How does a small protein grip a surface where greasy side chains lie among charged ones? The site here, on an OsmC-like protein from Eubacteriales, is mostly helical and mixes lysines, arginines and an aspartate with hydrophobic and aromatic residues. Covering nonpolar surface is generally favorable, but stripping water from a charge has a cost.

The target sequence: MDVKVKHIKGMHFQAEGNSKAVTHLDTSTVAGGSGMGASPMEMVLMATAGCSGMDVVSILGKMRIKYTRFEVAVHGDRAAEHPRVFTDVELVYKFWGDGLAQDKLERAVTLSLNKYCSVANMIDKAANLTYRIEVNPE

The starting design, an 82-residue minibinder: SKIEVYLGIDKESGDRYLMILTFLYETDDFDSYKVLLYRLVGDSYEFVDEVEAMKNSKGTIDVFNDEGEIELPKDNLELISQ

Here is the predicted structure of the unmutated complex.
Amino acid sequence: MDVKVKHIKGMHFQAEGNSKAVTHLDTSTVAGGSGMGASPMEMVLMATAGCSGMDVVSILGKMRIKYTRFEVAVHGDRAAEHPRVFTDVELVYKFWGDGLAQDKLERAVTLSLNKYCSVANMIDKAANLTYRIEVNPE
Amino acid sequence: SKIEVYLGIDKESGDRYLMILTFLYETDDFDSYKVLLYRLVGDSYEFVDEVEAMKNSKGTIDVFNDEGEIELPKDNLELISQ
Repeated sequence: MDVKVKHIKGMHFQAEGNSKAVTHLDTSTVAGGSGMGASPMEMVLMATAGCSGMDVVSILGKMRIKYTRFEVAVHGDRAAEHPRVFTDVELVYKFWGDGLAQDKLERAVTLSLNKYCSVANMIDKAANLTYRIEVNPE
Repeated sequence: SKIEVYLGIDKESGDRYLMILTFLYETDDFDSYKVLLYRLVGDSYEFVDEVEAMKNSKGTIDVFNDEGEIELPKDNLELISQ
């Protein structure tokens, strides 16, 4: 797997991998960024939720479980001093739908986080990785 | 498509399975398979269902059916490669 990250201007970078899809990186506008993309630390959280979220979609499809909407919210706490690594990461899996079996949703999530998800298994070695499940949240 | 054939034992029930896996797709995290699932009943394997499975290189094959899942850890799984 190979990626290229190209400096464009200021803190704006452009990234491309084997998929040829273009992704943009920047820093926050408060920190002087141009708003062209997510920060590197935000992308770590996005990758964690995205990798596990894709597993969950696949597993629920194999279980023949139907949901109408699925989201993963992620919160990361950082060390107080540099390097300000993530110390705690919480994944919040949100499902909407009728008749959703909580035990099957939890099985899909734990199969991903404990066994299959490459990114989550990397993050879990560096930070305290936790999760919770919300069914039909407001 | 790559075909793999396994003999397996369900950890919870002790049931013996013959599984014919046909490759469907891969992700960064696992390989996905279509499965023709047979259960040993007396002296013969009887067809159970056509289902789906996921597998990684180090783990079990997780097989999903309408009643739940059949977890087959690697020490309960034998590839017979036919």

All the structures and changes in binding that follow come from computation, and none is measured. The binder meets the target with several strands and loops, and each design adds one mutation to the running best, initially the starting design.

With Met54Arg in place, the binder is predicted to underperform the running best by a wide margin. Met54, on the binder's fourth strand, rests against target Ile59 and Tyr116 and makes a backbone hydrogen bond to that tyrosine. With arginine, no reliable bound arrangement emerges, probably because a charge is poorly accommodated between these neighbors.

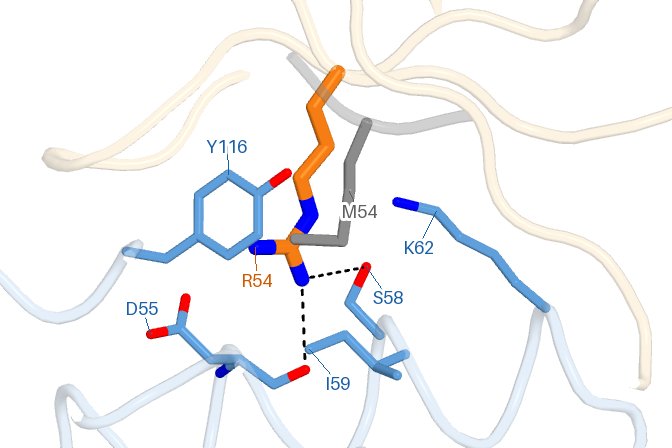
Met54Arg, with the old side chain in gray, the new in orange, and target residues including Ile59, Lys62 and Tyr116 in blue. Here and below, any dashes link polar atoms that lie close in one sampled model; the text goes by what most predictions agree on, which may be fewer bonds.

Once Lys55Leu is introduced, the design becomes a weaker binder in the prediction. Binder Lys55, next along the strand, only grazes target Tyr116, yet the leucine variant cannot be placed on the target with confidence. So slight a contact does not explain the loss.

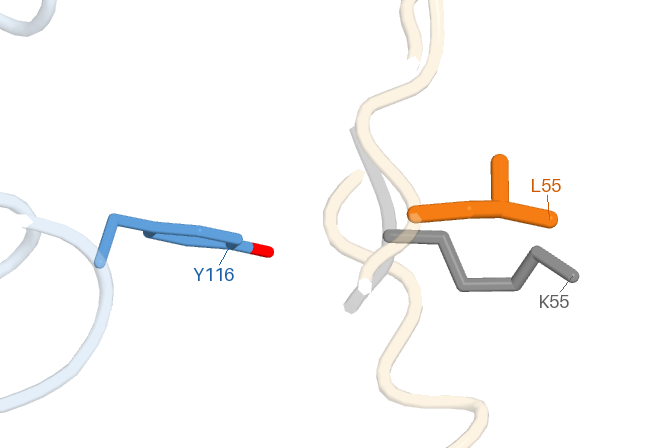
Lys55Leu beside target Tyr116.

If Asp29Gly is tested, it should come out behind the running best. The binder's loop residue Asp29 lies against target Asp55, Tyr116 and Cys117, and hydrogen bonds to both the backbone and side chain of target Ser118. Glycine leaves the bound geometry uncertain. It removes a repulsion between two aspartates, but presumably sacrifices more in packing, hydrogen bonding and loop rigidity.

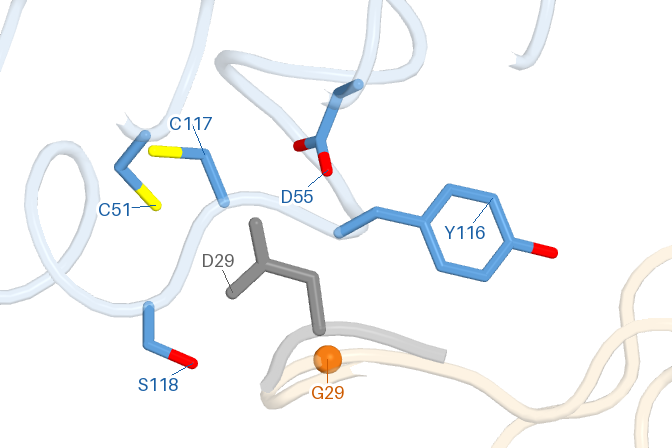
Asp29Gly near target Asp55, Tyr116, Cys117 and Ser118.

Glu69Val in the binder, when compared with the running best, produces tighter predicted binding. Glu69, on the sixth strand, forms a salt bridge with target Arg107. Valine gives that up but still touches the arginine and adds contact with target Met63, while binder Glu71 gains a salt bridge to target Lys115. The nonpolar contact and the new pairing may both contribute. Glu69Val is carried forward.

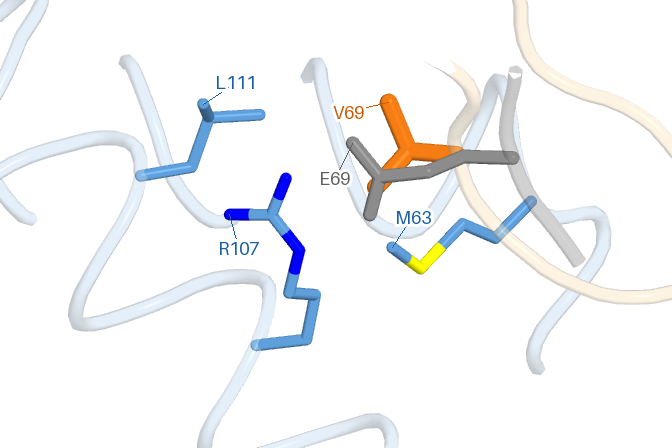
Glu69Val with target Met63, Arg107 and Leu111.

A quick pass on Asp62Trp: it seems to hurt predicted binding badly. Asp62, on the binder's fifth strand, pairs with the charge of target Lys115 and hydrogen bonds to target Tyr116. Tryptophan touches both, plus target Leu111, but makes neither polar link. Hydrogen bonds from binder Met54 and Thr60 also disappear, suggesting that the large ring disturbs its neighbors.

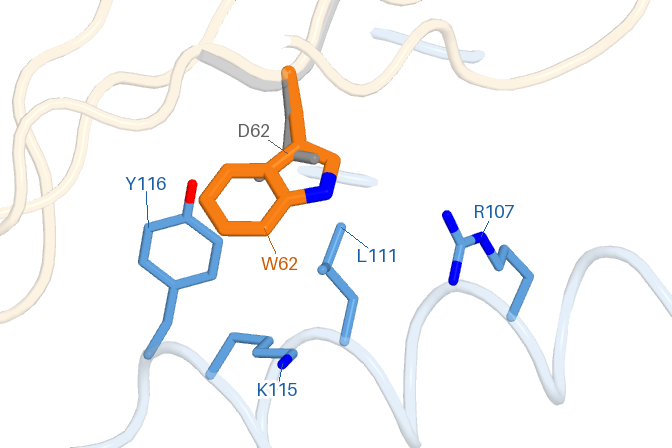
Asp62Trp with target Arg107, Leu111, Lys115 and Tyr116.

A note on Phe64Trp: computed binding goes down sharply. Phe64, also on the binder's fifth strand, nestles among target Ile59, Lys62, Met63 and Leu111. Tryptophan reaches the same residues, but binder Thr60 and Asp66 lose hydrogen bonds and binder Val69 parts from target Met63. The likely reading is that the larger ring wedges the surrounding surfaces apart.

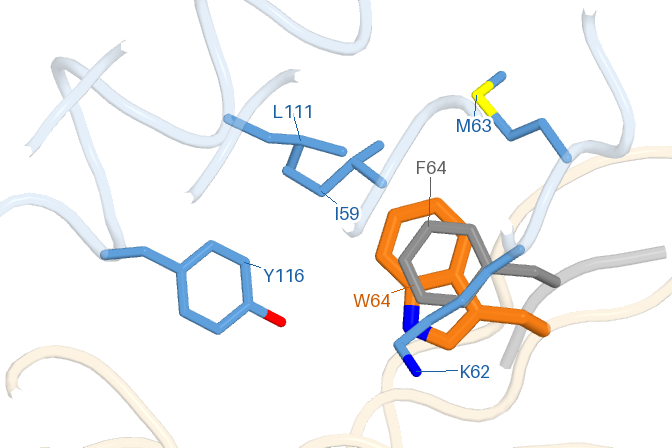
Phe64Trp among target Ile59, Lys62, Met63 and Leu111.

With Phe30Pro in place, the binder is expected to underperform the running best. The binder's loop residue Phe30 spans target Asp55, Ser58 and Tyr116, whereas proline reaches only the tyrosine. Binder Asp29 also loses packing, so proline may reshape the loop as well as cover less surface. New salt bridges elsewhere apparently do not compensate.

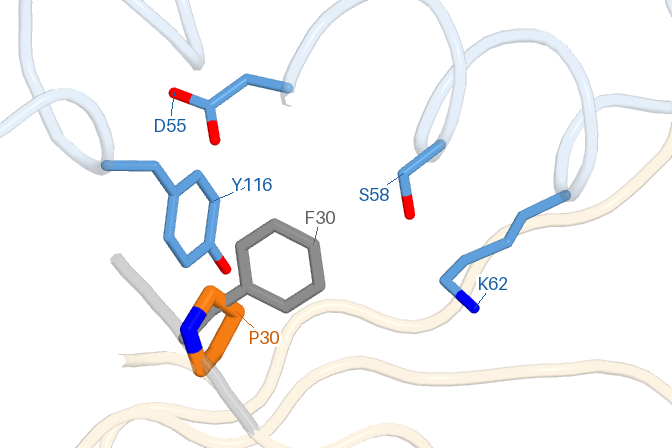
Phe30Pro near target Asp55, Ser58, Lys62 and Tyr116.

Once Asp29Asn is introduced, the design is predicted to become a tighter binder. Asparagine is nearly the same shape as aspartate, and it preserves the packing and the hydrogen bonds to target Ser118. Its neutral amide can also donate a hydrogen bond, and one now forms with target Asp55, where like charges previously met. Turning repulsion into attraction plausibly explains the gain, though binder Asp49 also picks up a salt bridge to target Arg64. Asp29Asn joins Glu69Val in the running best.

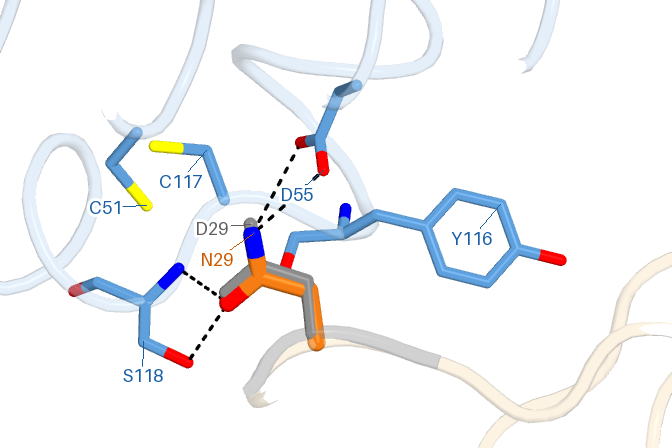
Asp29Asn with target Asp55, Tyr116, Cys117 and Ser118.

If Phe64Ile is tested, it should come out about level with the running best. Isoleucine keeps contact with target Lys62 and Met63 but no longer reaches target Ile59 or Leu111, and polar links to target Arg64 are lost. The contacts do not explain why this costs so little, but an aromatic ring appears optional here. Phenylalanine stays.

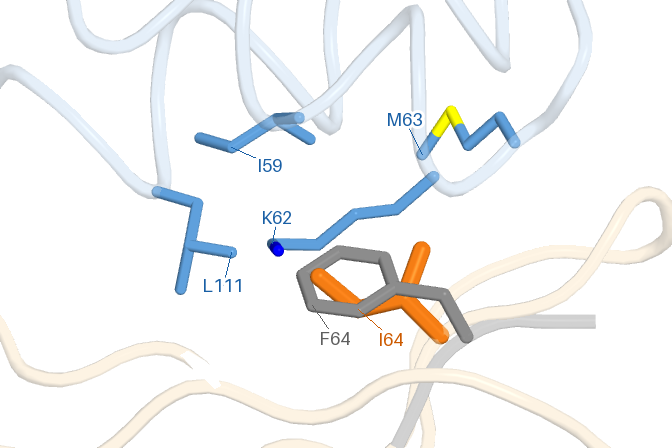
Phe64Ile among target Ile59, Lys62, Met63 and Leu111.

Phe64Arg, when compared with the running best, produces far looser modelled binding. No convincing complex is found. Arginine would bring a positive charge into a largely hydrophobic patch flanked by target Lys62 and Arg64. Taken together, the variants at this position suggest a need for a nonpolar side chain smaller than tryptophan.

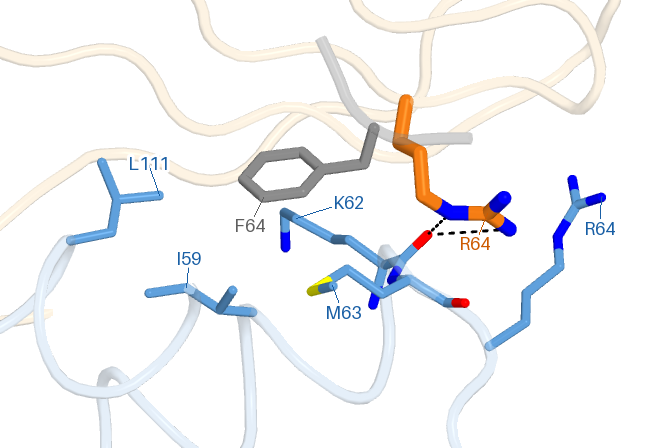
Phe64Arg with target Ile59, Lys62, Met63, Arg64 and Leu111.

A quick pass on Tyr25Ala: it seems neutral for predicted binding. Tyr25, on the binder's second strand, hydrogen bonds to target Lys62, while alanine makes no lasting contact. That lysine has other partners in binder Ser32 and Glu52, which may make the tyrosine dispensable. The mutation is not kept.

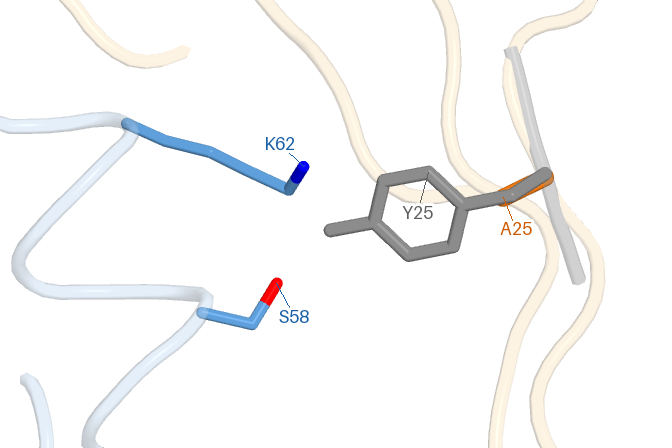
Tyr25Ala near target Ser58 and Lys62.

A note on Thr60Glu: predicted binding goes up. Thr60, on the binder's fifth strand, hydrogen bonds to target Lys115, whereas glutamate only brushes that lysine and target Tyr116. Elsewhere, binder Glu71 settles against target Arg107. The direct contacts do not account for the gain, though longer-range attraction to this positively charged region is a possibility. Thr60Glu is carried forward.

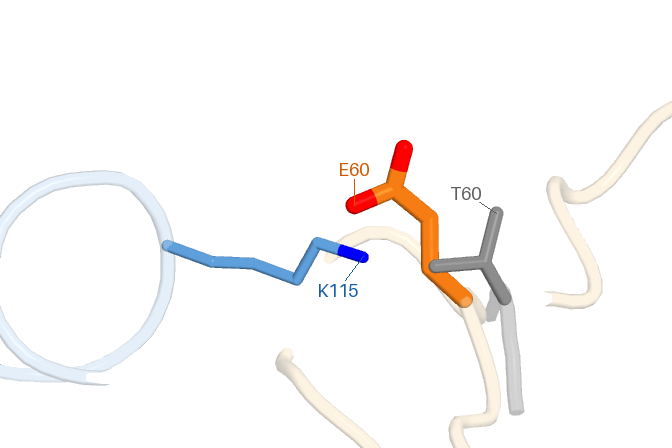
Thr60Glu beside target Lys115.

With Asn29Ile in place, the binder is predicted to fall far short of the running best. Isoleucine's side chain cannot hydrogen bond, so the links to target Asp55 and Ser118 vanish and only contact with target Tyr116 remains. Binder Phe30, Met54 and Asn56 lose contacts too, as though asparagine helps seat this whole region.

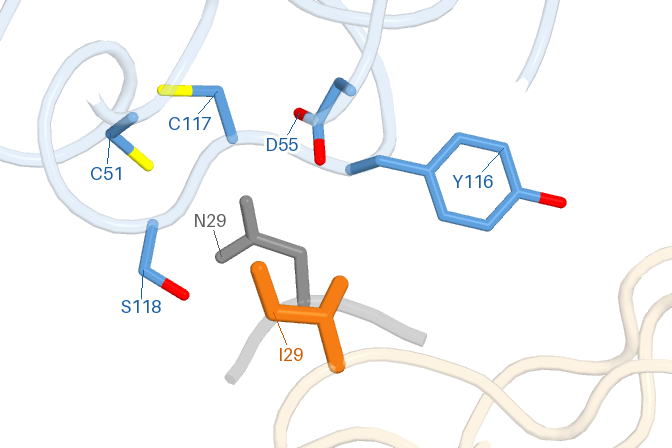
Asn29Ile near target Asp55, Tyr116, Cys117 and Ser118.

Once Asp66Lys is introduced, the design is computed to be neither a tighter nor a weaker binder. The binder's loop residue Asp66 forms a salt bridge with target Arg64, while lysine merely skims target Lys104. Tolerance of a charge reversal suggests that the bridge is worth little, as is common where water competes for both partners. Aspartate is retained.

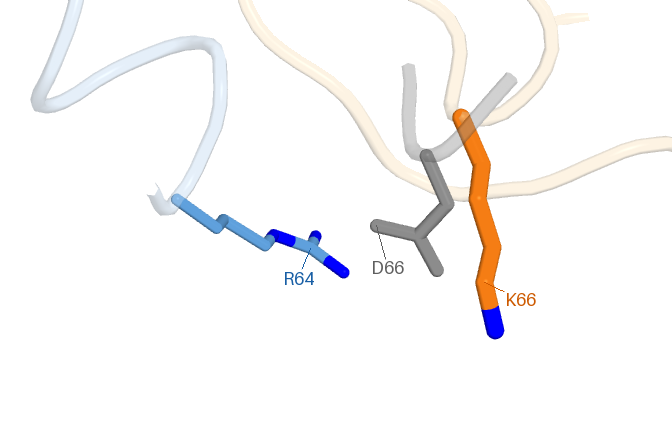
Asp66Lys beside target Arg64.

If Glu26Ser is tested, it should finish roughly even with the running best. Neither side chain at this position on the binder's second strand makes persistent contact with the target, so there is presumably little to gain or lose. The running best is unchanged.

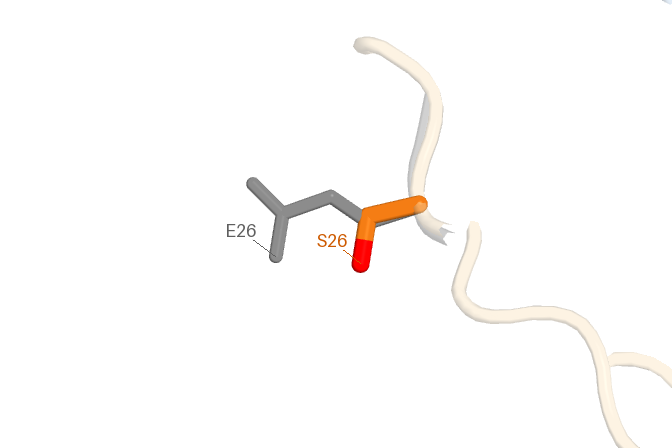
Glu26Ser, with no target residue close enough to be drawn.

Asn56Asp, when compared with the running best, produces about equivalent predicted binding. Asn56, on the binder's fourth strand, leans on target Tyr116, and aspartate adds contact with target Lys115. That lysine gains a salt bridge with binder Glu60 but loses one with binder Glu71, an exchange that may simply cancel out. Asparagine stays.

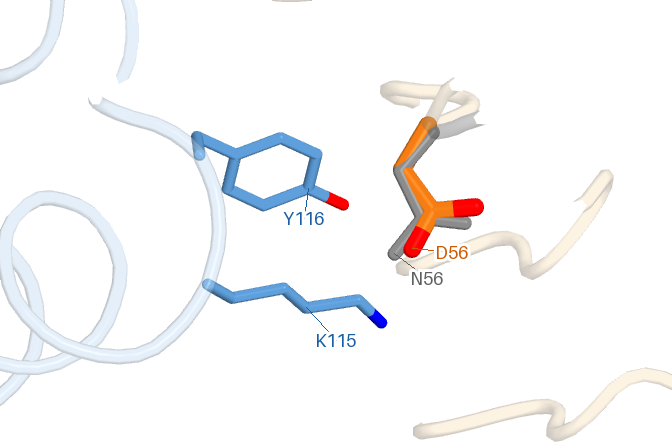
Asn56Asp with target Lys115 and Tyr116.

A quick pass on Asp49Glu: it seems to leave modelled binding as it is. Either acid, on the binder's fourth strand, forms a salt bridge with target Arg64. The flexible arginine can probably accommodate the extra methylene group. The mutation is not carried forward.

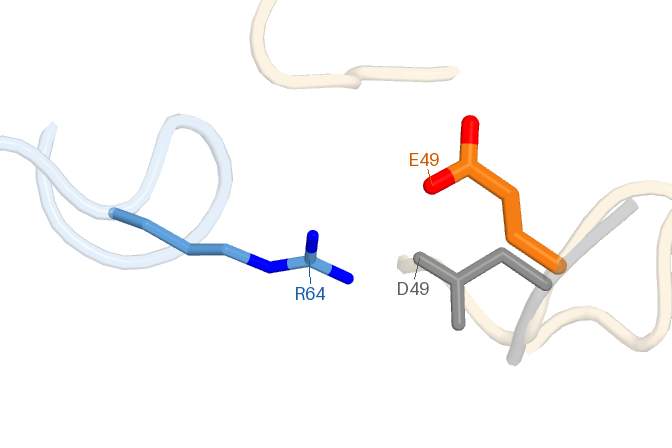
Asp49Glu beside target Arg64.

A note on Asp62Phe: expected binding goes down. Like tryptophan, phenylalanine lies against target Leu111, Lys115 and Tyr116 without the aspartate's salt bridge or hydrogen bond. Binder Asn56 and Glu60 make new polar links to target Lys115, which may soften the loss. Both aromatic variants suggest that added packing is a poor substitute for this carboxylate.

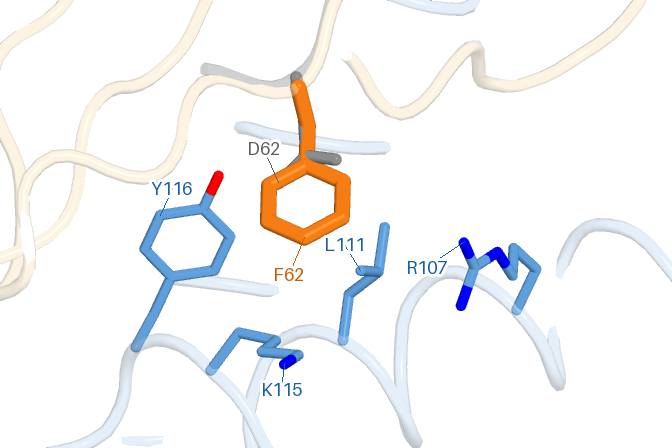
Asp62Phe with target Arg107, Leu111, Lys115 and Tyr116.

With Phe30Trp in place, the binder is predicted to underperform the running best. Tryptophan keeps contact with target Ser58 and Tyr116, reaches target Lys62 and hydrogen bonds to target Asp55. However, binder Asn29 no longer packs against that aspartate, and binder Tyr25 and Met54 lose hydrogen bonds. The bigger ring seems to win its contacts at its neighbors' expense, and phenylalanine stays.

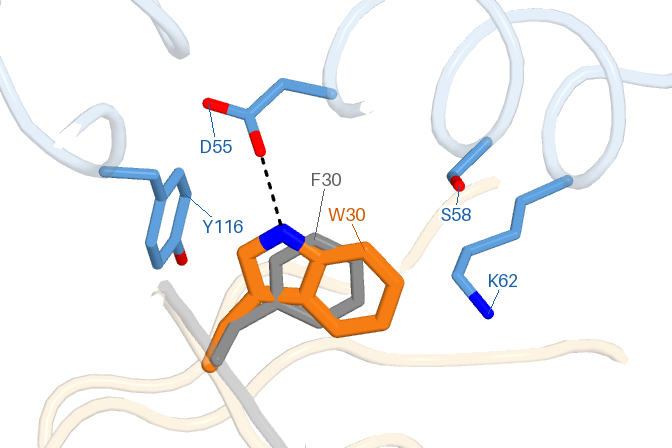
Phe30Trp near target Asp55, Ser58, Lys62 and Tyr116.

The best design in the series carries Asp29Asn, Thr60Glu and Glu69Val. It is predicted to bind far better than the starting design, and its interface is modelled with confidence.

Its sequence: SKIEVYLGIDKESGDRYLMILTFLYETDNFDSYKVLLYRLVGDSYEFVDEVEAMKNSKGEIDVFNDEGVIELPKDNLELISQ

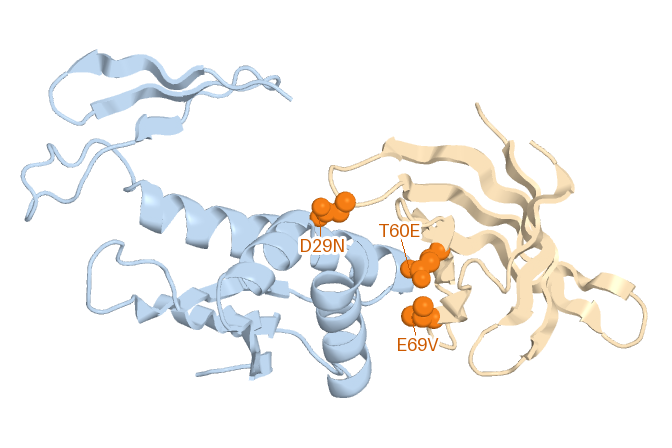
The whole final complex, with the target in pale blue, the binder in pale orange and the side chains that differ from the start as orange spheres.

What, then, does this target want from a binder? The predictions favor a nonpolar center of well-fitted side chains: methionine at binder position 54 against target Ile59 and Tyr116, phenylalanine or isoleucine at binder position 64 against target Lys62 and Met63, and phenylalanine at binder position 30. Valine is preferred to glutamate at binder position 69, where it ends up against target Leu111.

Around that center, the predictions favor matched polar groups. Binder position 29 does best with asparagine, which hydrogen bonds to target Asp55 and Ser118, and binder position 62 with aspartate, which engages target Lys115 and Tyr116. Binder Glu60 and Lys55 are also preferred, for less evident reasons, while binder positions 25, 26, 49, 56 and 66 tolerate the one substitution tried at each.

The choices the predictions disfavor in the binder are arginine at 54 or 64, tryptophan at 30 or 64, proline at 30, an aromatic ring in place of Asp62, and a residue at 29 that either gives up the hydrogen bonds or sets a negative charge against target Asp55.